Biochemist: The target is an anti-sigma factor antagonist from Sporomusaceae, possibly just one domain of it, and the binder is a nanobody.

The target sequence is MEVNKVGEITVVTILTRVDANSAKAVETKMSELLSGGTKKIVCNFSQNEYISSAGLRVFLSVLKTMRKSGGSIALCSLRPQVSEVFDMAGFIPLFTICDTADEAIQQLS

The starting nanobody is QVQLQESGGGLVQAGGSLRLSCAASGGTSSLKMMAWFRQAPGKAREFAAGIDLAIEYLDYEDSVKGRFTISRDNAKNTMYLQMNSLKPEDTAVYYCAATDTLDIDLWDRESGYDYWGKGTQVTVSS

Co-folded model of the target and the binder:
Amino acid sequence: MEVNKVGEITVVTILTRVDANSAKAVETKMSELLSGGTKKIVCNFSQNEYISSAGLRVFLSVLKTMRKSGGSIALCSLRPQVSEVFDMAGFIPLFTICDTADEAIQQLS
Amino acid sequence: QVQLQESGGGLVQAGGSLRLSCAASGGTSSLKMMAWFRQAPGKAREFAAGIDLAIEYLDYEDSVKGRFTISRDNAKNTMYLQMNSLKPEDTAVYYCAATDTLDIDLWDRESGYDYWGKGTQVTVSS
């Protein structure tokens, strides 16, 4: 799972599949970033083809933590099938969701 | 109209266990969250544990983490609260609550919930 920085913003490229097995790795990485003081995160879903309920729980937990700490998170480049999963869970209005990483970076700047 | 019925309360010694049940009925397909709140004598009613019904995200108040476990049986529309290692401080009326609105800023607050049971008393003796 690739991590890059753009100014104060940390950009995380999400795994092709976030299933029950890989959701733990995503959770661990996000926890490391948050405990390391990261305040602005963009999650780039451009390569992501699948997310399970376990994966959704990780992102909801991150959102709640960021809200409590005064940080910000944005998601970008969700493929239609992944966007539908977020929509069915009721998550679309909860998150800042952008079409591209550049838009998400600008939104958090 | 959603109706919530708690059961399983009672008197138990410190260190003991109880399991609360909340049976939901009446138009439950739209529900997004269910939770347990508790009201100790002379205190405000406060969040104890909650569950997001779409993905089963579990949330706990810090004072009950590791001792309480929330779960549900979808076939029976019933939520449970398993309470272990009970302390006198856990003495309260426990309320089941539910809502058809998912709001991450309000799900640990009374104002985030539309439907309420009548409560069940839990008393933990020293």

Where does it sit?

Structural biologist: On a mostly helical face, where the target's hydrophobic Leu56, Leu60, Leu63, Phe91 and Leu94 lie beside its positively charged Arg57, Lys64 and Arg67. The nanobody approaches with CDR2 and CDR3, and I number it sequentially, without an antibody scheme. Every structure and every verdict on binding here comes from computation, not measurement.

Biochemist: If the binder's Asp52 goes to Val in CDR2, would you call it stronger or weaker?

Structural biologist: Stronger, by prediction. Asp52 only grazes the target's Phe91, whereas valine rests against its Leu60, although the binder's Trp107 loses that leucine. A nonpolar side chain probably suits this greasy patch better than a carboxylate. This variant becomes the running best.

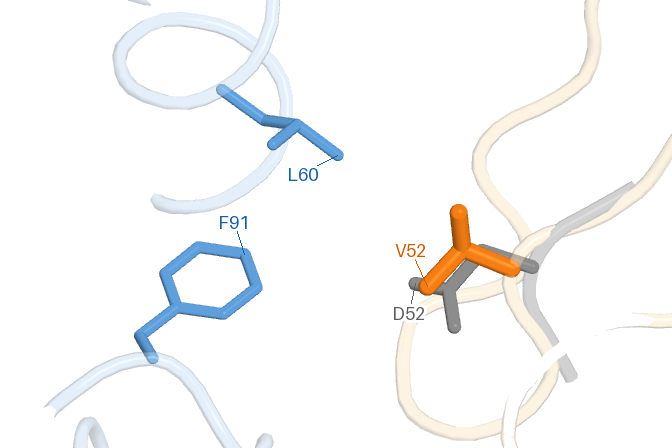
Asp52 to Val beside target Leu60 and Phe91, with the old side chain gray, the new one orange and target residues blue. The close-ups each come from a single predicted structure, whose polar contacts are dashed; some don't hold up in repeat predictions, and the text doesn't count them.

Biochemist: Following Ile104 to Trp in CDR3, how does it compare with the running best?

Structural biologist: It is predicted to bind far worse. Isoleucine lies against the target's Leu60, Leu63 and Lys64, while the tryptophan variant cannot be placed reliably. The rigid indole may not fit here, so isoleucine stays.

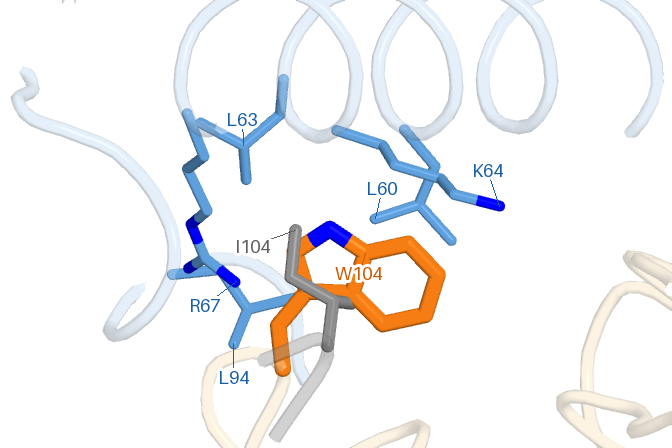
Ile104 to Trp, with target Leu60, Leu63, Lys64 and Arg67.

Biochemist: Could Leu102 to Tyr, also in CDR3, cost the binder some grip?

Structural biologist: Yes, the predicted grip loosens sharply. Leucine nestles against the target's Phe91 and Leu94. With tyrosine the binding geometry is uncertain, so I can only infer that a longer, hydroxyl-tipped ring suits that hydrophobic spot poorly. Leucine stays.

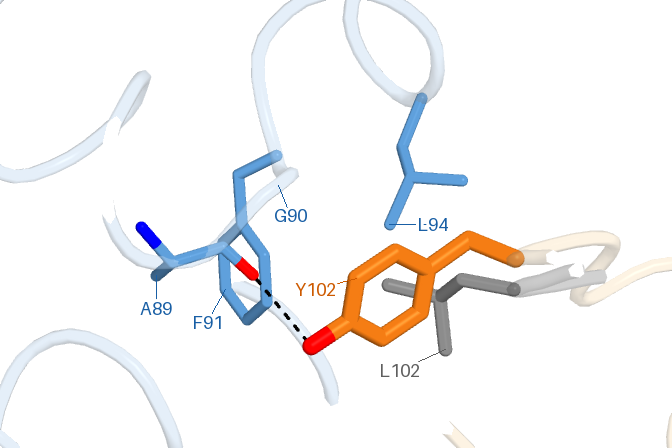
Leu102 to Tyr, with target Phe91 and Leu94.

Biochemist: With Asp105 to Ile in the same loop, does the binder become less sticky?

Structural biologist: Yes, less sticky in the prediction. Aspartate forms a salt bridge with the target's Arg67, which isoleucine cannot do. That may explain the loss, though the variant has no dependable model to inspect. Aspartate stays.

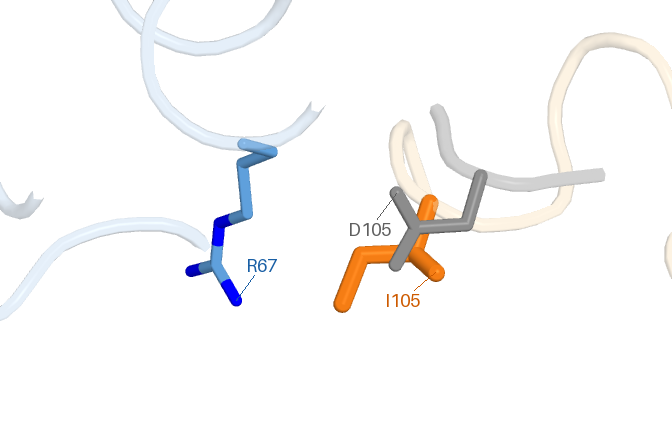
Asp105 to Ile, with target Arg67.

Biochemist: If Ile55 to Asp in CDR2 comes together with Leu102 to Ser, is that stronger or weaker?

Structural biologist: Much weaker, as computed, with no trustworthy placement. Ile55 contacts the target's Leu56, Arg57 and Phe91, with a backbone hydrogen bond to that arginine, and Leu102 covers target Phe91 and Leu94. Both substitutions put polar groups where hydrophobic ones fit, but I cannot divide the blame. Neither is kept.

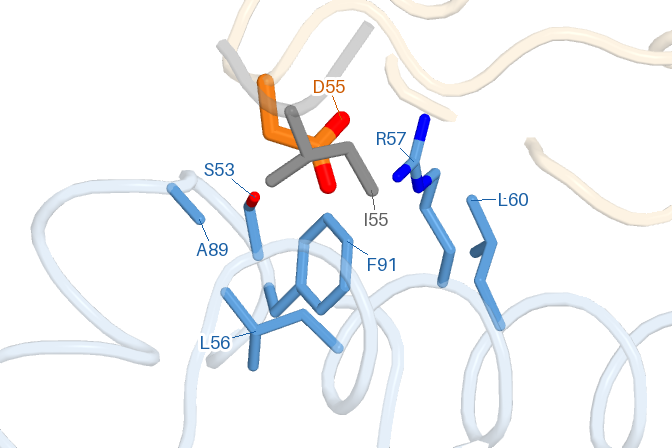
Ile55 to Asp, with target Leu56, Arg57 and Phe91.

Biochemist: Following Ile55 to Met alone, how does binding compare?

Structural biologist: It is expected to be far worse, and the pose is again uncertain, so methionine is dropped. It is nonpolar too, which suggests that shape matters beside the target's Leu56 and Phe91, and hydrophobicity alone is insufficient.

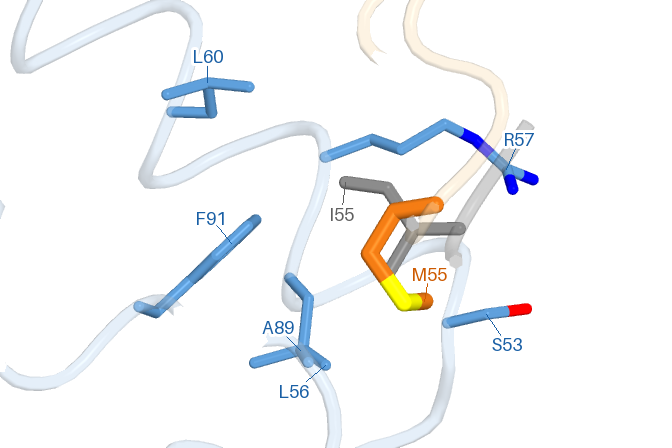
Ile55 to Met, with target Leu56, Arg57 and Phe91.

Biochemist: Could Ile55 to Trp with Ile104 to Tyr loosen the grip?

Structural biologist: No, the modelled grip stays about as before. Trp55 keeps the target's Leu56 and Phe91 and adds its Ser53, Met88 and Ala89, but gives up Arg57. Tyr104 keeps target Leu60, trades Leu63 and Lys64 for Phe91 and Leu94, and hydrogen-bonds to the Ala89 backbone. Meanwhile the binder's Leu102 loses its partners, and its Tyr57 leaves target Ser61. Gains and losses seem to cancel, and the running best is unchanged.

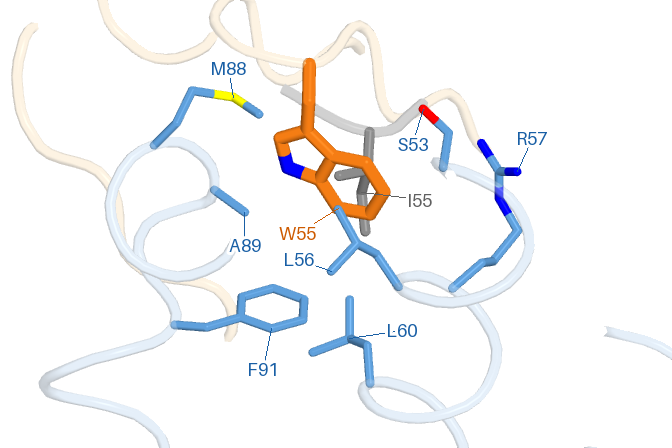
Ile55 to Trp, with target Ser53, Leu56, Met88, Ala89 and Phe91.

Biochemist: With Ile55 to Val, is the binder less sticky?

Structural biologist: No, it is predicted to be stickier. Valine touches the same target residues, Leu56, Arg57 and Phe91, and keeps the backbone hydrogen bond, so the contacts don't explain the gain. Perhaps the smaller branched side chain seats more easily. Val55 joins the running best.

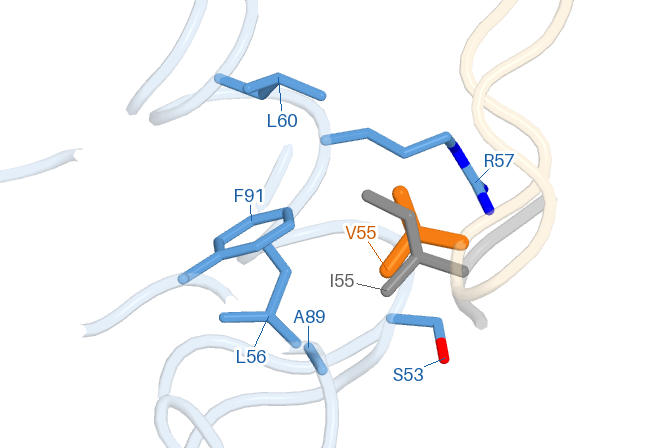
Ile55 to Val, with target Leu56, Arg57 and Phe91.

Biochemist: If Ile104 goes to Gln, stronger or weaker?

Structural biologist: Stronger, the prediction says. Isoleucine lies along the target's Leu60, Leu63, Lys64 and Arg67; glutamine instead touches its Leu94 and makes a backbone hydrogen bond with Arg67. Elsewhere, binder Val52 gains target Phe91, Val55 gains Ser53, and Trp107 gains Leu94. The benefit may come from the whole binder settling differently. Gln104 is carried forward.

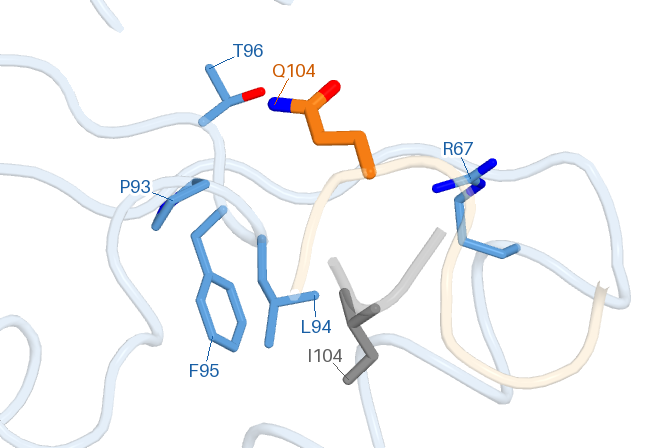
Ile104 to Gln, with the old binder laid onto the new pose near target Arg67 and Leu94.

Biochemist: Following Gln104 to Val, how does it compare with the running best?

Structural biologist: It is predicted to bind comparably. Valine keeps the target's Leu94 and adds its Leu63 and Lys64, but the hydrogen bond goes, as do the contacts just gained by binder Val52, Val55 and Trp107. Local packing apparently compensates, so this position need not be polar. Glutamine stays.

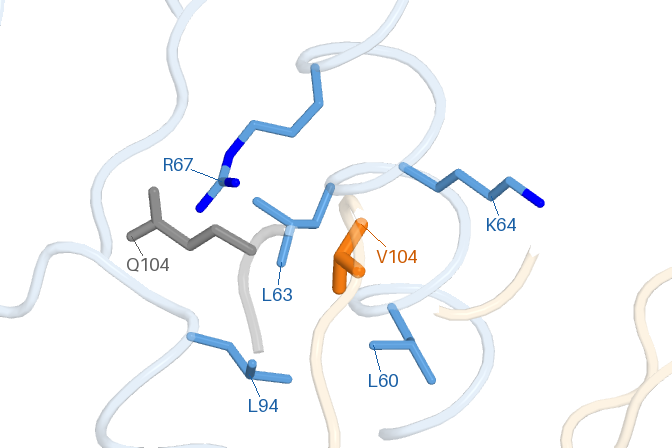
Gln104 to Val, with the old binder laid onto the new pose near target Leu63, Lys64, Arg67 and Leu94.

Biochemist: Could taking Val55 back to Ile cost some grip?

Structural biologist: Yes, the computed grip loosens greatly. Both residues contact the target's Ser53, Leu56, Arg57 and Phe91 and make the same backbone hydrogen bond, so the contacts offer no explanation. The present pose may have little room for an extra carbon. Valine stays.

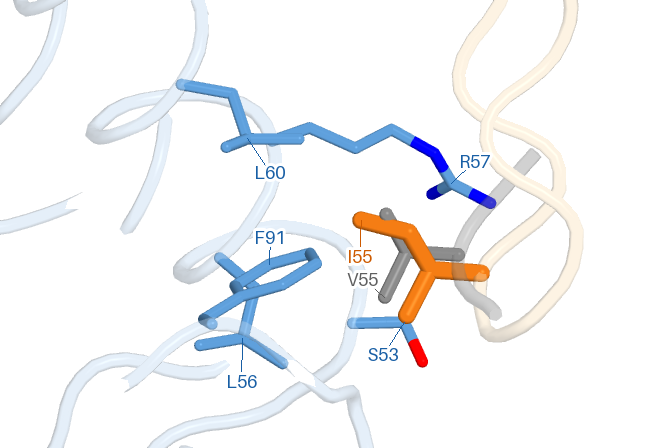
Val55 to Ile, with target Ser53, Leu56, Arg57 and Phe91.

Biochemist: With Asp59 to Pro in CDR2 and Asp103 to Asn in CDR3, is it less sticky?

Structural biologist: Yes, far less sticky by prediction. Asp59 forms a salt bridge with the target's Lys64, while proline makes no lasting contact and may also strain the backbone. Binder residue 103 only skims target Pro93 and Leu94 either way. I suspect the proline, but the pair doesn't isolate it. Neither is kept.

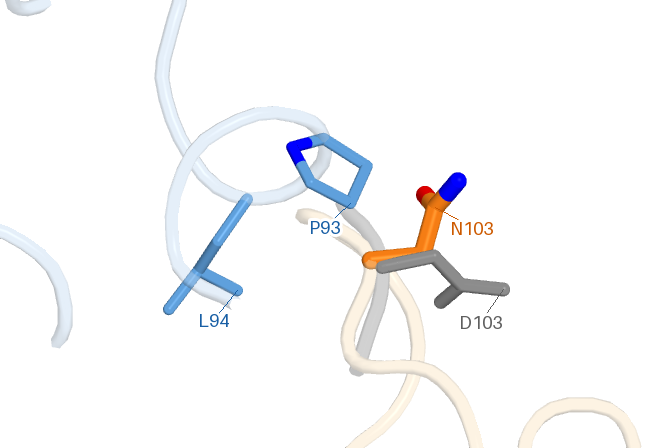
Asp103 to Asn, with target Pro93 and Leu94.

Biochemist: If Ala54 goes to Leu in CDR2, stronger or weaker?

Structural biologist: Weaker, as modelled. Both side chains touch the target's Ala89, so the extra bulk finds no new partner and might crowd the loop. Alanine stays.

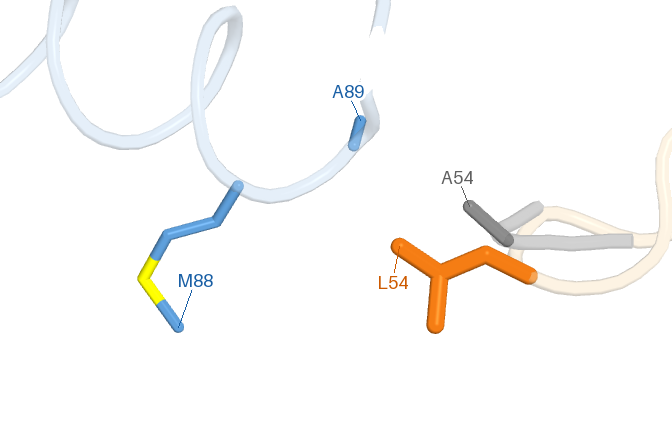
Ala54 to Leu, with target Met88 and Ala89.

Biochemist: Following Met33 to Ala in CDR1 and Leu106 to Gly in CDR3, how does it compare?

Structural biologist: It is predicted to bind better. Binder residue 33 has no persistent target contact in either form. Leu106 lies against the target's Leu63, Lys64 and Arg67, whereas glycine just brushes its Arg67 and Leu94. The binder's Trp107 now reaches target Leu63, while Gln104 lets go of Leu94. Glycine may make room for the tryptophan, or alanine may help indirectly. Both enter the running best, with the credit unresolved.

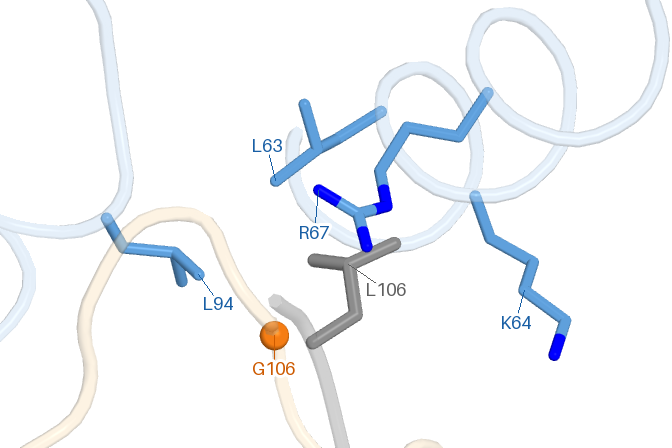
Leu106 to Gly, with target Leu63, Lys64, Arg67 and Leu94.

Biochemist: Could Tyr57 to Asp in CDR2 loosen the grip?

Structural biologist: Yes, severely, in the prediction. Tyrosine spans the target's Arg57, Leu60 and Ser61. Aspartate keeps only Leu60 of these and forms a salt bridge with target Lys64, and binder Gln104 gains contact and a hydrogen bond with target Leu94. But the binder's Asp108 and Asp62 lose their salt bridges to target Lys64 and Lys68, respectively. The new charge seems a poor trade for those and the ring, so tyrosine stays.

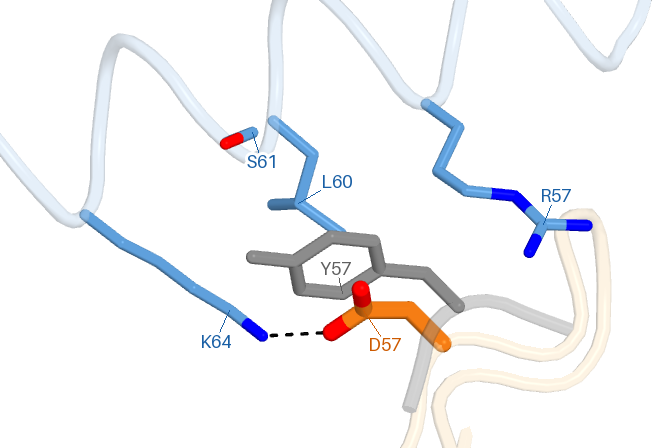
Tyr57 to Asp, with target Arg57, Leu60, Ser61 and Lys64.

Biochemist: With Tyr57 to Ile, is it less sticky?

Structural biologist: Yes, much less, as computed. Isoleucine keeps the target's Arg57 and Leu60 but swaps Ser61 for Leu56. Binder Val52 loses target Leu60, and Val55 exchanges Ser53 and Leu56 for Ala89, while binder Asp108 and Arg109 pick up target Arg67. With both replacements faring badly, I infer that the broad ring helps position CDR2. Tyrosine stays.

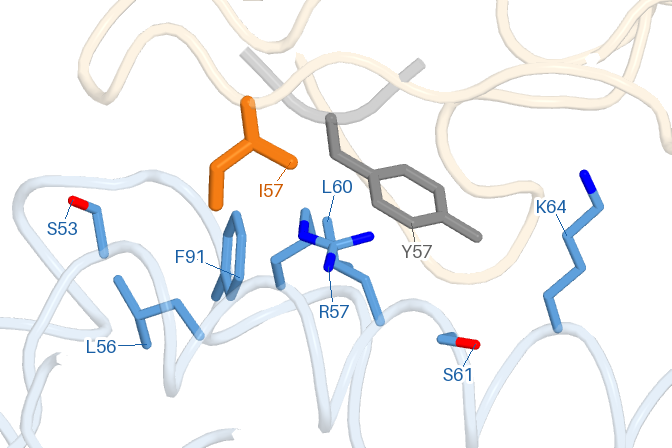
Tyr57 to Ile, with target Leu56, Arg57, Leu60 and Ser61.

Biochemist: If Asp59 to Ser comes with Asp105 to Val, stronger or weaker?

Structural biologist: Predicted weaker. Serine still touches the target's Lys64 but cannot form a salt bridge, and the binder's Asp108 loses that lysine too. Asp105 by now only grazes target Arg67, with which valine makes a backbone hydrogen bond. Lost charge pairing is a plausible cause, though neither substitution is isolated. Both are dropped.

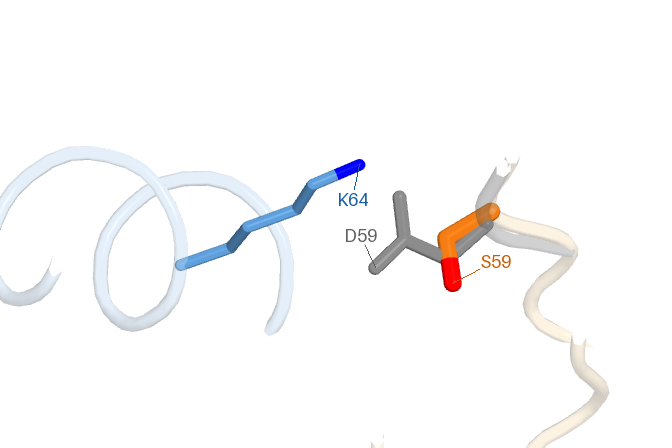
Asp59 to Ser, with target Lys64.

Biochemist: Following Val55 to Trp with Asp59 to Gln, how does binding compare?

Structural biologist: It is predicted to be far worse, with no reliable pose. The pair replaces valine's fit against the target's Ser53, Leu56, Arg57 and Phe91 and removes a charge facing its Lys64. Trp55 was tolerated earlier alongside Tyr104, so I cannot simply blame its bulk. Neither is kept.

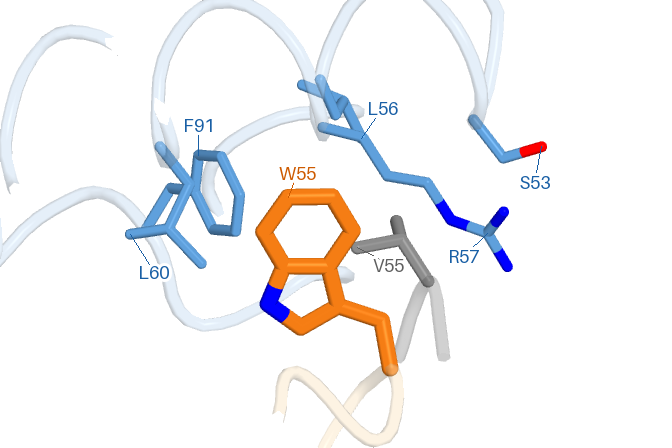
Val55 to Trp, with target Ser53, Leu56, Arg57 and Phe91.

Biochemist: Which design is best overall?

Structural biologist: The one with Met33 to Ala, Asp52 to Val, Ile55 to Val, Ile104 to Gln and Leu106 to Gly. It is predicted to bind far better than the start, with a confidently modelled interface.

Its sequence is QVQLQESGGGLVQAGGSLRLSCAASGGTSSLKAMAWFRQAPGKAREFAAGIVLAVEYLDYEDSVKGRFTISRDNAKNTMYLQMNSLKPEDTAVYYCAATDTLDQDGWDRESGYDYWGKGTQVTVSS

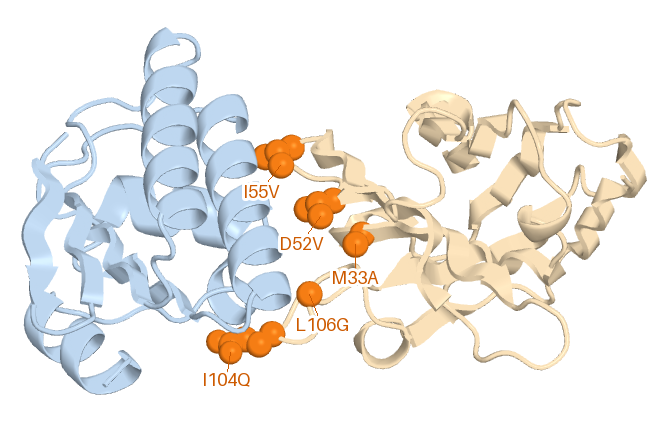
The whole final complex, with the target pale blue, the binder pale orange and side chains that differ from the start as orange spheres.

Biochemist: So what does this target want from a binder?

Structural biologist: The predictions favor closely fitting nonpolar side chains over its hydrophobic patch. In CDR2, that means Val52 against target Leu60 and Phe91, Val55 against Leu56 and Phe91, a small Ala54 by Ala89, and the Tyr57 ring across Arg57, Leu60 and Ser61. In CDR3, Leu102 covers target Phe91 and Leu94, and Trp107, never itself varied, spans Leu60, Leu63, Lys64 and Leu94. Binder position 104 accepts glutamine or valine, and Gly106 is favored together with Ala33.

They also favor acidic partners for the target's lysines: binder Asp59 and Asp108 at Lys64, and framework Asp62 at Lys68. Every variant lacking Asp59 or Asp105 fares worse, though mostly with another substitution present.

They argue against replacing the binder's Tyr57, returning aspartate to position 52, or adding bulk by single substitutions at 54, 55, 102 or 104. On this face, even one extra carbon can be costly in the predictions.